Mutations in a minibinder against a putative pterin-4-alpha-carbinolamine dehydratase

The target was a putative pterin-4-alpha-carbinolamine dehydratase from Limnohabitans sp. 103DPR2.

Target sequence: MTLERLDPDQIEACMKNLHQWQHAVSESCITKEWRFANFKTAIAMLVKVSELAEQHNHHPEMVSAYTTVRIKLWTHDVQGLSTKDFELAQAIDNLVAQVF

Starting binder: QPFIRLEVPVTDSPEAAIEQLRSEVGEAELAELEALIRERFAARPDRPYAPVAEALAEFAERHPDGRYEIRIRAINQ

Predicted complex (target, then binder):
Amino acid sequence: MTLERLDPDQIEACMKNLHQWQHAVSESCITKEWRFANFKTAIAMLVKVSELAEQHNHHPEMVSAYTTVRIKLWTHDVQGLSTKDFELAQAIDNLVAQVF
Amino acid sequence: QPFIRLEVPVTDSPEAAIEQLRSEVGEAELAELEALIRERFAARPDRPYAPVAEALAEFAERHPDGRYEIRIRAINQ
Repeated sequence: MTLERLDPDQIEACMKNLHQWQHAVSESCITKEWRFANFKTAIAMLVKVSELAEQHNHHPEMVSAYTTVRIKLWTHDVQGLSTKDFELAQAIDNLVAQVF
Repeated sequence: QPFIRLEVPVTDSPEAAIEQLRSEVGEAELAELEALIRERFAARPDRPYAPVAEALAEFAERHPDGRYEIRIRAINQ
């Protein structure tokens, strides 16, 4: 199965299904940042997202600093955004809603 | 206060992460990080991303006064 690069109309539609993700058009990626109540919670978020990434076989860039976690998603093979990015972003939003 | 950056690339093995960490921390920290990474990767040898993330997370939890910033980059994905 071959991944395809999403066009702007497809990206806009996918973004509407997500919560507070930002589309960085110049970088062809989507990003979101969370601030948690404490360090232990932010670290738990990092670990759980890494497990989701393995389950999806799609791996974000992650930055964790104290209580803040920032995640960046894009698809190298299409030099932009694909459905993989939005599937993982949705799974991350669901994880946060259910666990955090 | 500034953070000590632990910035690692994730590839198909833990070696790139360990090599990058060699330039970012001292010998004692590197030995601990390498052990954490290799132990976790041994349990899941075809999937380096979660083992590396888990090892960095545990290290940061063990050393909260170190004020570590964890940055994990996906490479060749």

All structures and binding effects described here were computed predictions, not measurements.

1. The first candidate had glutamine in place of binder Glu61, which touched target Ile43, and aspartate in place of Glu69, which touched target Val63 and Ala65. Under these mutations, predicted binding was worse, and the starting binder remained the template. Gln61 still met Ile43, while the shorter Asp69 reached only Ala65. Both polar side chains may have been poor partners for these nonpolar residues.

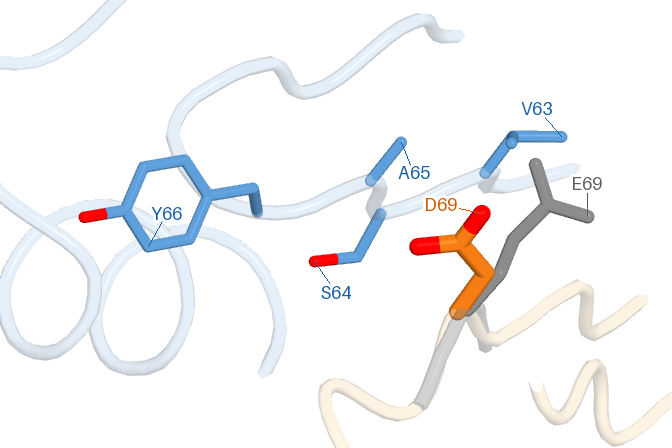
Aspartate in place of Glu69 near target Val63 and Ala65, with the old side chain gray, the new one orange and target residues blue. Dashes in these pictures mark polar contacts in a single prediction; only those that persist from model to model count as bonds in the text.

2. Proline was put in place of Arg47, a loop residue against target Glu54, and methionine in place of Gln77, which hydrogen-bonded to target His59 and His76. The model indicated greatly impaired binding, and neither was kept. Pro47 still touched Glu54, but Met77 only grazed the target. Lost terminal hydrogen bonds or a stiffened loop could have been responsible.

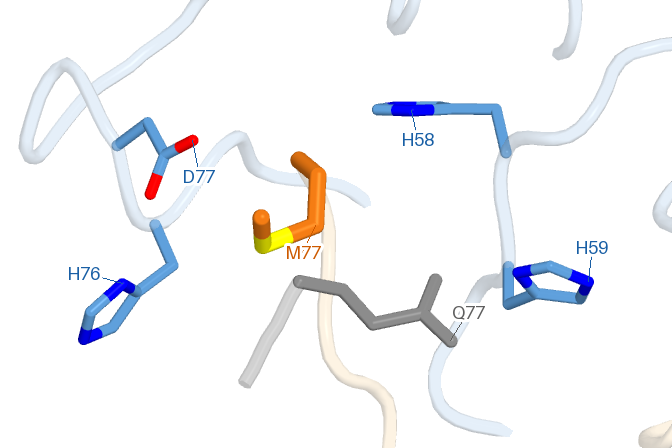
Methionine in place of Gln77, with target His58, His59, His76 and Asp77.

3. This candidate had arginine in place of binder Glu61, beside target Ile43, and glutamine in place of Arg71, which touched target Val63 and formed a salt bridge with target Glu61. Due to these mutations, the modelled interaction was undermined, and the template stood. Arg61 still met Ile43, and Gln71 kept the Val63 contact. The salt bridge became a hydrogen bond, plausibly a weaker link.

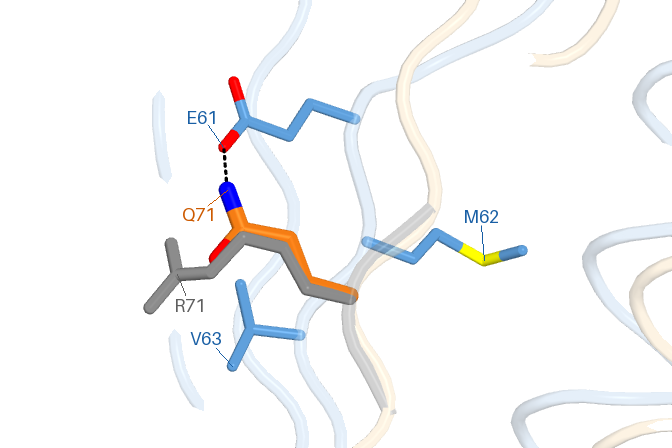
Glutamine in place of Arg71, with target Glu61, Met62 and Val63.

4. Isoleucine was put in place of Tyr49, a helix residue lying against target Ser50, Ala53, Glu54, His59, Pro60 and Met62. Tyrosine went in place of Ile72, a strand residue whose backbone paired with target Met62. Predicted binding was far worse, and both were dropped. Ile49 merely brushed Ser50. Tyr72 reached His59 and Met62 but apparently could not compensate for the ring missing at 49.

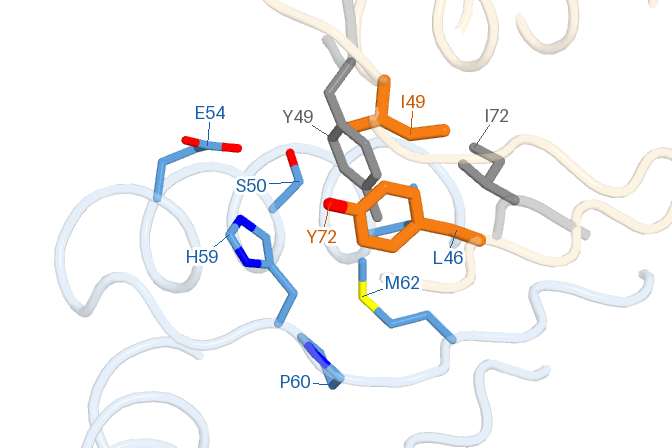
Isoleucine in place of Tyr49 and tyrosine in place of Ile72 near target Ser50, His59 and Met62, with the old binder overlaid on the new pose.

5. Valine was put in place of both Ile72, paired with target Met62, and Ala74, which touched target His59. The model output showed severely impaired binding, leaving the template unchanged. Val72 kept the backbone pairing, and Val74 touched target Pro60 as well as His59, so the contacts did not explain the loss.

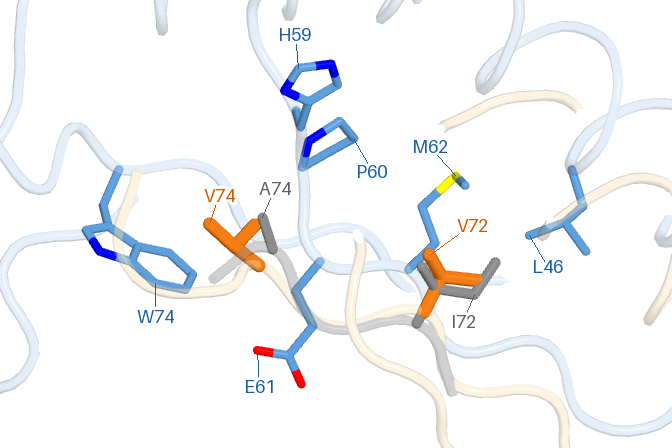
Valine in place of Ile72 and Ala74, with target Leu46, His59, Pro60 and Met62.

6. This candidate had phenylalanine in place of Tyr49, which hydrogen-bonded to the backbone of target Pro60, and lysine in place of binder Glu54, which touched target Val47 and lay near target Glu51. The modelled interaction was reinforced, and this became the template. Phe49 lost the Pro60 hydrogen bond but retained most ring contacts. Lys54 still met Val47 and formed a salt bridge with Glu51. Turning repulsion into attraction probably helped, although neither mutation was tested alone.

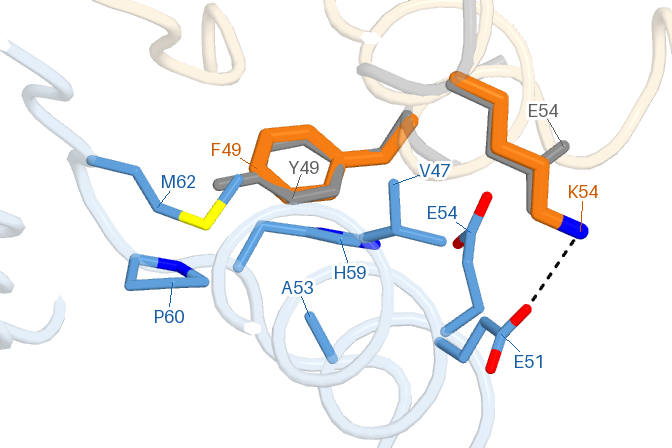
Phenylalanine in place of Tyr49 and lysine in place of Glu54, with target Val47, Glu51, His59, Pro60 and Met62.

7. Aspartate was put in place of Glu69, against target Val63 and Ala65, and valine in place of Ile72, which now touched target Leu46 and Met62. Under this pair, predicted binding was much worse, and both were discarded. Asp69 reached only Ala65, and Val72 kept only its backbone pairing. Valine, one carbon smaller, may have left a gap in the nonpolar packing.

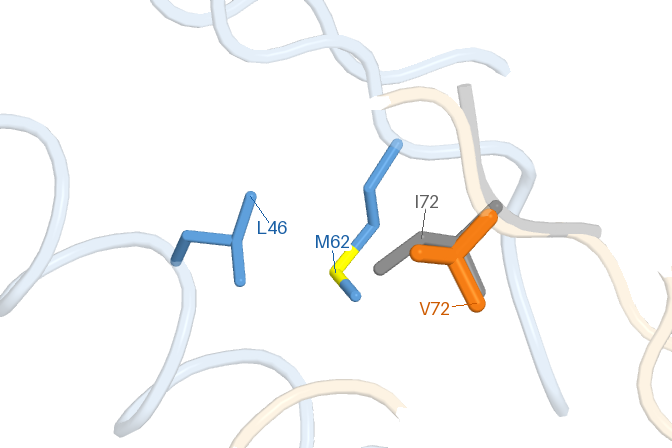
Valine in place of Ile72, with target Leu46 and Met62.

8. Proline went in place of Glu69, beside target Val63 and Ala65, and phenylalanine in place of Arg71, the salt-bridge partner of target Glu61. The model reported sharply impaired binding, and the template was retained. Pro69 only skimmed target Ser64, while Phe71 touched Glu61 and Val63 without a salt bridge. Proline, which lacks a backbone amide hydrogen, may also have distorted the strand.

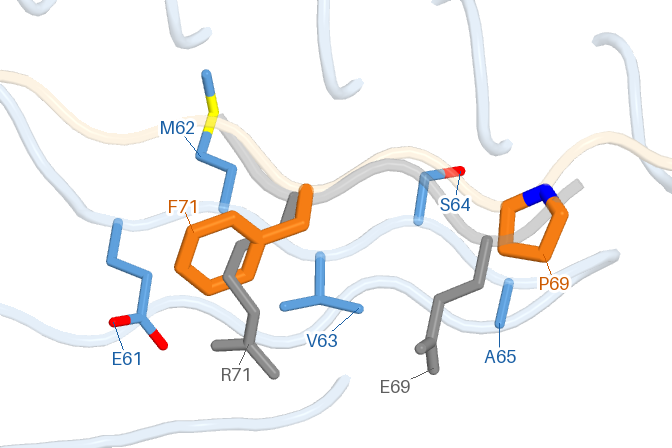
Proline in place of Glu69 and phenylalanine in place of Arg71, with target Glu61, Val63, Ser64 and Ala65.

9. This candidate had leucine in place of binder Glu61, which touched target Ile43, and valine in place of Glu69, which touched target Val63 and Ala65. Due to these mutations, the predicted interaction was strengthened, and both entered the template. Leu61 spread across target Phe39, Lys40 and Ile43, while Val69 met only Ala65. Binder Ala60 also reached Phe39, and Asp65 reached target Tyr66. Replacing charges with nonpolar groups probably suited this largely hydrophobic surface.

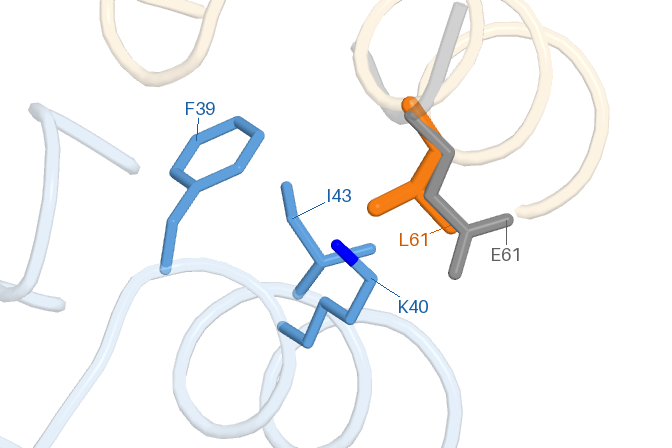
Leucine in place of Glu61, with target Phe39, Lys40 and Ile43.

10. Aspartate was put in place of Arg67 and asparagine in place of Gln77, loop residues without steady target contacts in this template. Predicted binding was worse, and neither was adopted. Asp67 stayed clear of the target, while Asn77 hydrogen-bonded to target His58, His59, Trp74 and His76. Binder Leu61 and Asp65 lost contact with target Phe39, which may have outweighed those gains.

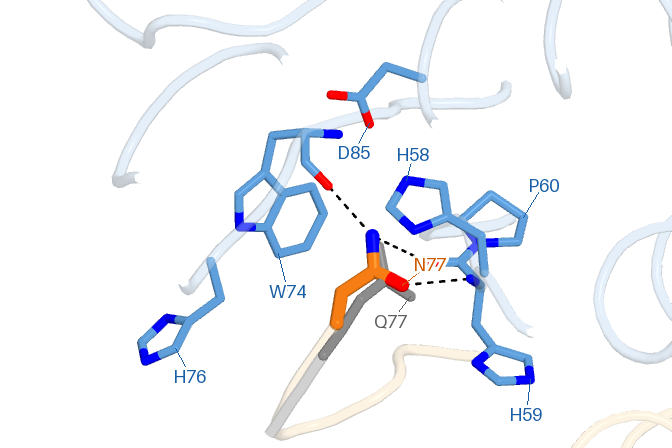
Asparagine in place of Gln77, with target His58, His59, Trp74 and His76.

11. Leucine went in place of Phe3 and asparagine in place of Gln77, neither of which steadily touched the target. The model output was impaired binding, so the template stood. Leu3 made no lasting contact. Asn77 again formed hydrogen bonds, but binder Asp65 left target Phe39 and Tyr66. Extra terminal bonds apparently did not offset changes elsewhere.

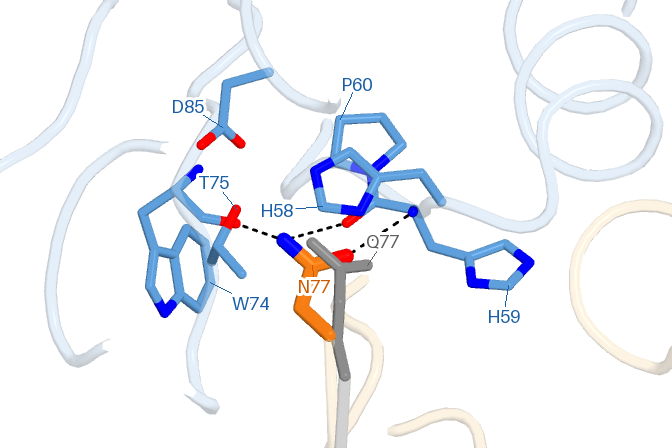
Asparagine in place of Gln77, with target His58, His59 and Trp74.

12. This candidate had leucine in place of Val52, a helix residue without steady target contact, and asparagine in place of Gly66, which grazed target Phe39 and Tyr66. The computed interaction was undermined, and both were dropped. Neither new residue engaged the target, and binder Ala60 and Asp65 lost Phe39. The loop may have needed the conformational freedom of glycine.

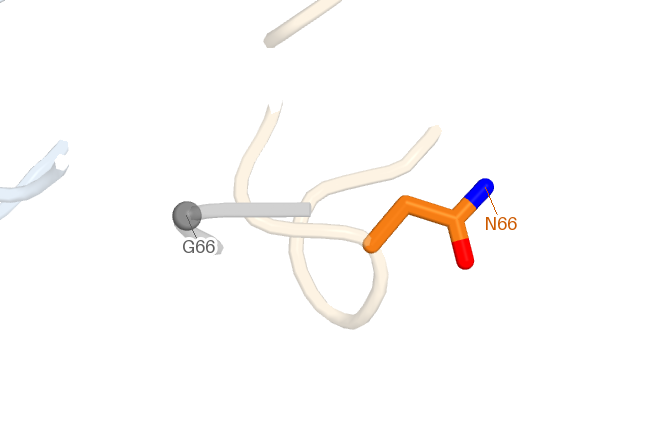
Asparagine in place of Gly66, with the old binder overlaid on the new pose and no target residue near enough to draw.

13. Glutamine was put in place of Arg47, which brushed target Glu54, and tryptophan in place of Arg71, which touched target Val63 and formed the salt bridge with target Glu61. Under these mutations, predicted binding was worse, and the template was kept. Gln47 lay against Glu54, and Trp71 touched Val63 and hydrogen-bonded to Glu61. A neutral donor again seemed a poor substitute for a positive charge.

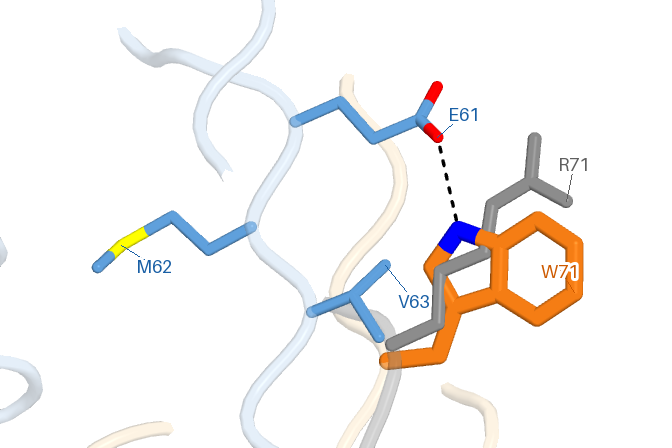
Tryptophan in place of Arg71, with target Glu61, Met62 and Val63.

14. Serine went in place of Val69, against target Ala65, and valine in place of Ile72, against target Met62. The model indicated greatly impaired binding, and neither was retained. Ser69 still met Ala65, but Val72 lost its side-chain contact with Met62. Every candidate with Val72 had fared far worse, implicating the smaller side chain, though it was never tested alone.

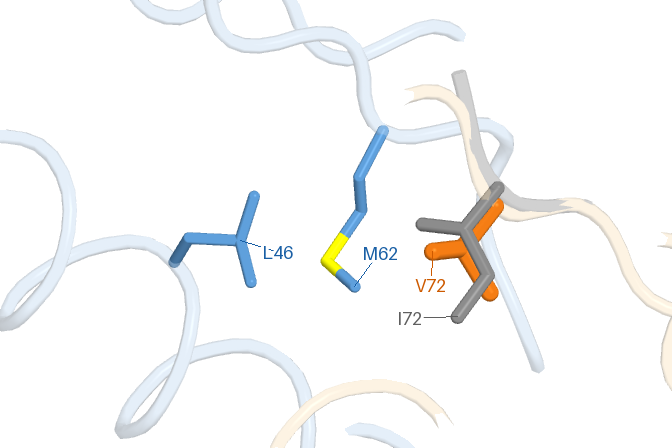
Valine in place of Ile72, with target Leu46 and Met62.

15. This candidate had glutamate in place of Leu61, which covered target Phe39, Lys40 and Ile43, and alanine in place of Gly66, which lightly touched target Phe39 and Tyr66. Due to this pair, the modelled interaction was weakened, and the template stood. The restored glutamate reached only Ile43, and Ala66 made no steady contact. This was consistent with leucine contributing to the earlier gain, although losing glycine may also have mattered.

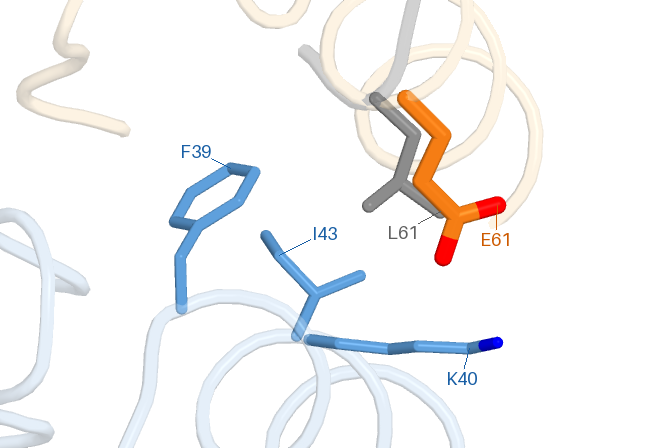
Glutamate in place of Leu61, with target Phe39, Lys40 and Ile43.

16. Leucine was put in place of Phe49, which lay against target Ser50, Ala53, Glu54, His59, Pro60 and Met62, and isoleucine in place of Tyr68, which grazed target Ser64. Predicted binding was far worse, and both were discarded. Leu49 retained only His59, and Ile68 remained peripheral. Like isoleucine earlier, leucine apparently could not fill the space occupied by a flat ring.

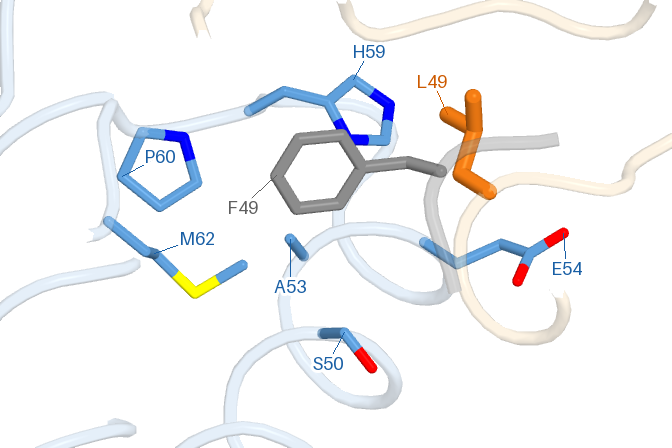
Leucine in place of Phe49, with target Ser50, Ala53, Glu54, His59, Pro60 and Met62.

Candidate 9 was the best overall, with a confidently predicted interface. It differed from the starting binder at Phe49, Lys54, Leu61 and Val69.

Final binder: QPFIRLEVPVTDSPEAAIEQLRSEVGEAELAELEALIRERFAARPDRPFAPVAKALAEFALRHPDGRYVIRIRAINQ

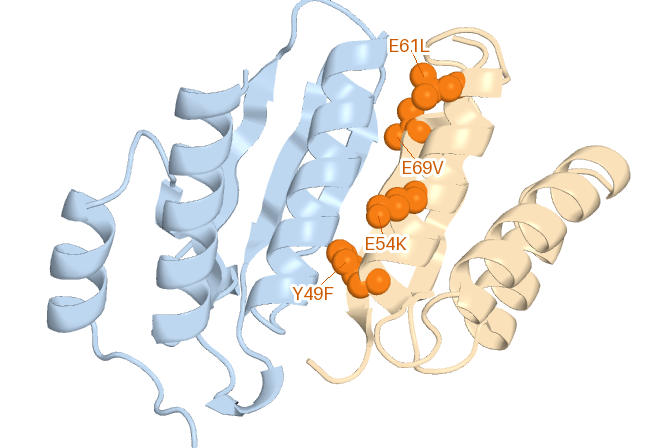
The final complex, with the target pale blue, the binder pale orange and side chains that differ from the start as orange spheres.

The predictions favored a binder helix with an aromatic ring at 49, between the target helix and target His59, Pro60 and Met62, a positive charge at 54 facing target Glu51, and leucine at 61 over target Phe39, Lys40 and Ile43. In the binder strand, whose backbone paired with target Met62 and Ser64, they favored valine at 69 beside target Ala65, arginine at 71 opposite target Glu61, and isoleucine at 72 against Met62.

They disfavored aliphatic residues at 49, polar residues at 61, neutral residues at 71, valine at 72, proline in the strand and replacement of Gly66. Added hydrogen bonds at the binder's C-terminus brought no predicted net gain. Because all mutations were made in pairs, each single-position preference remained an inference.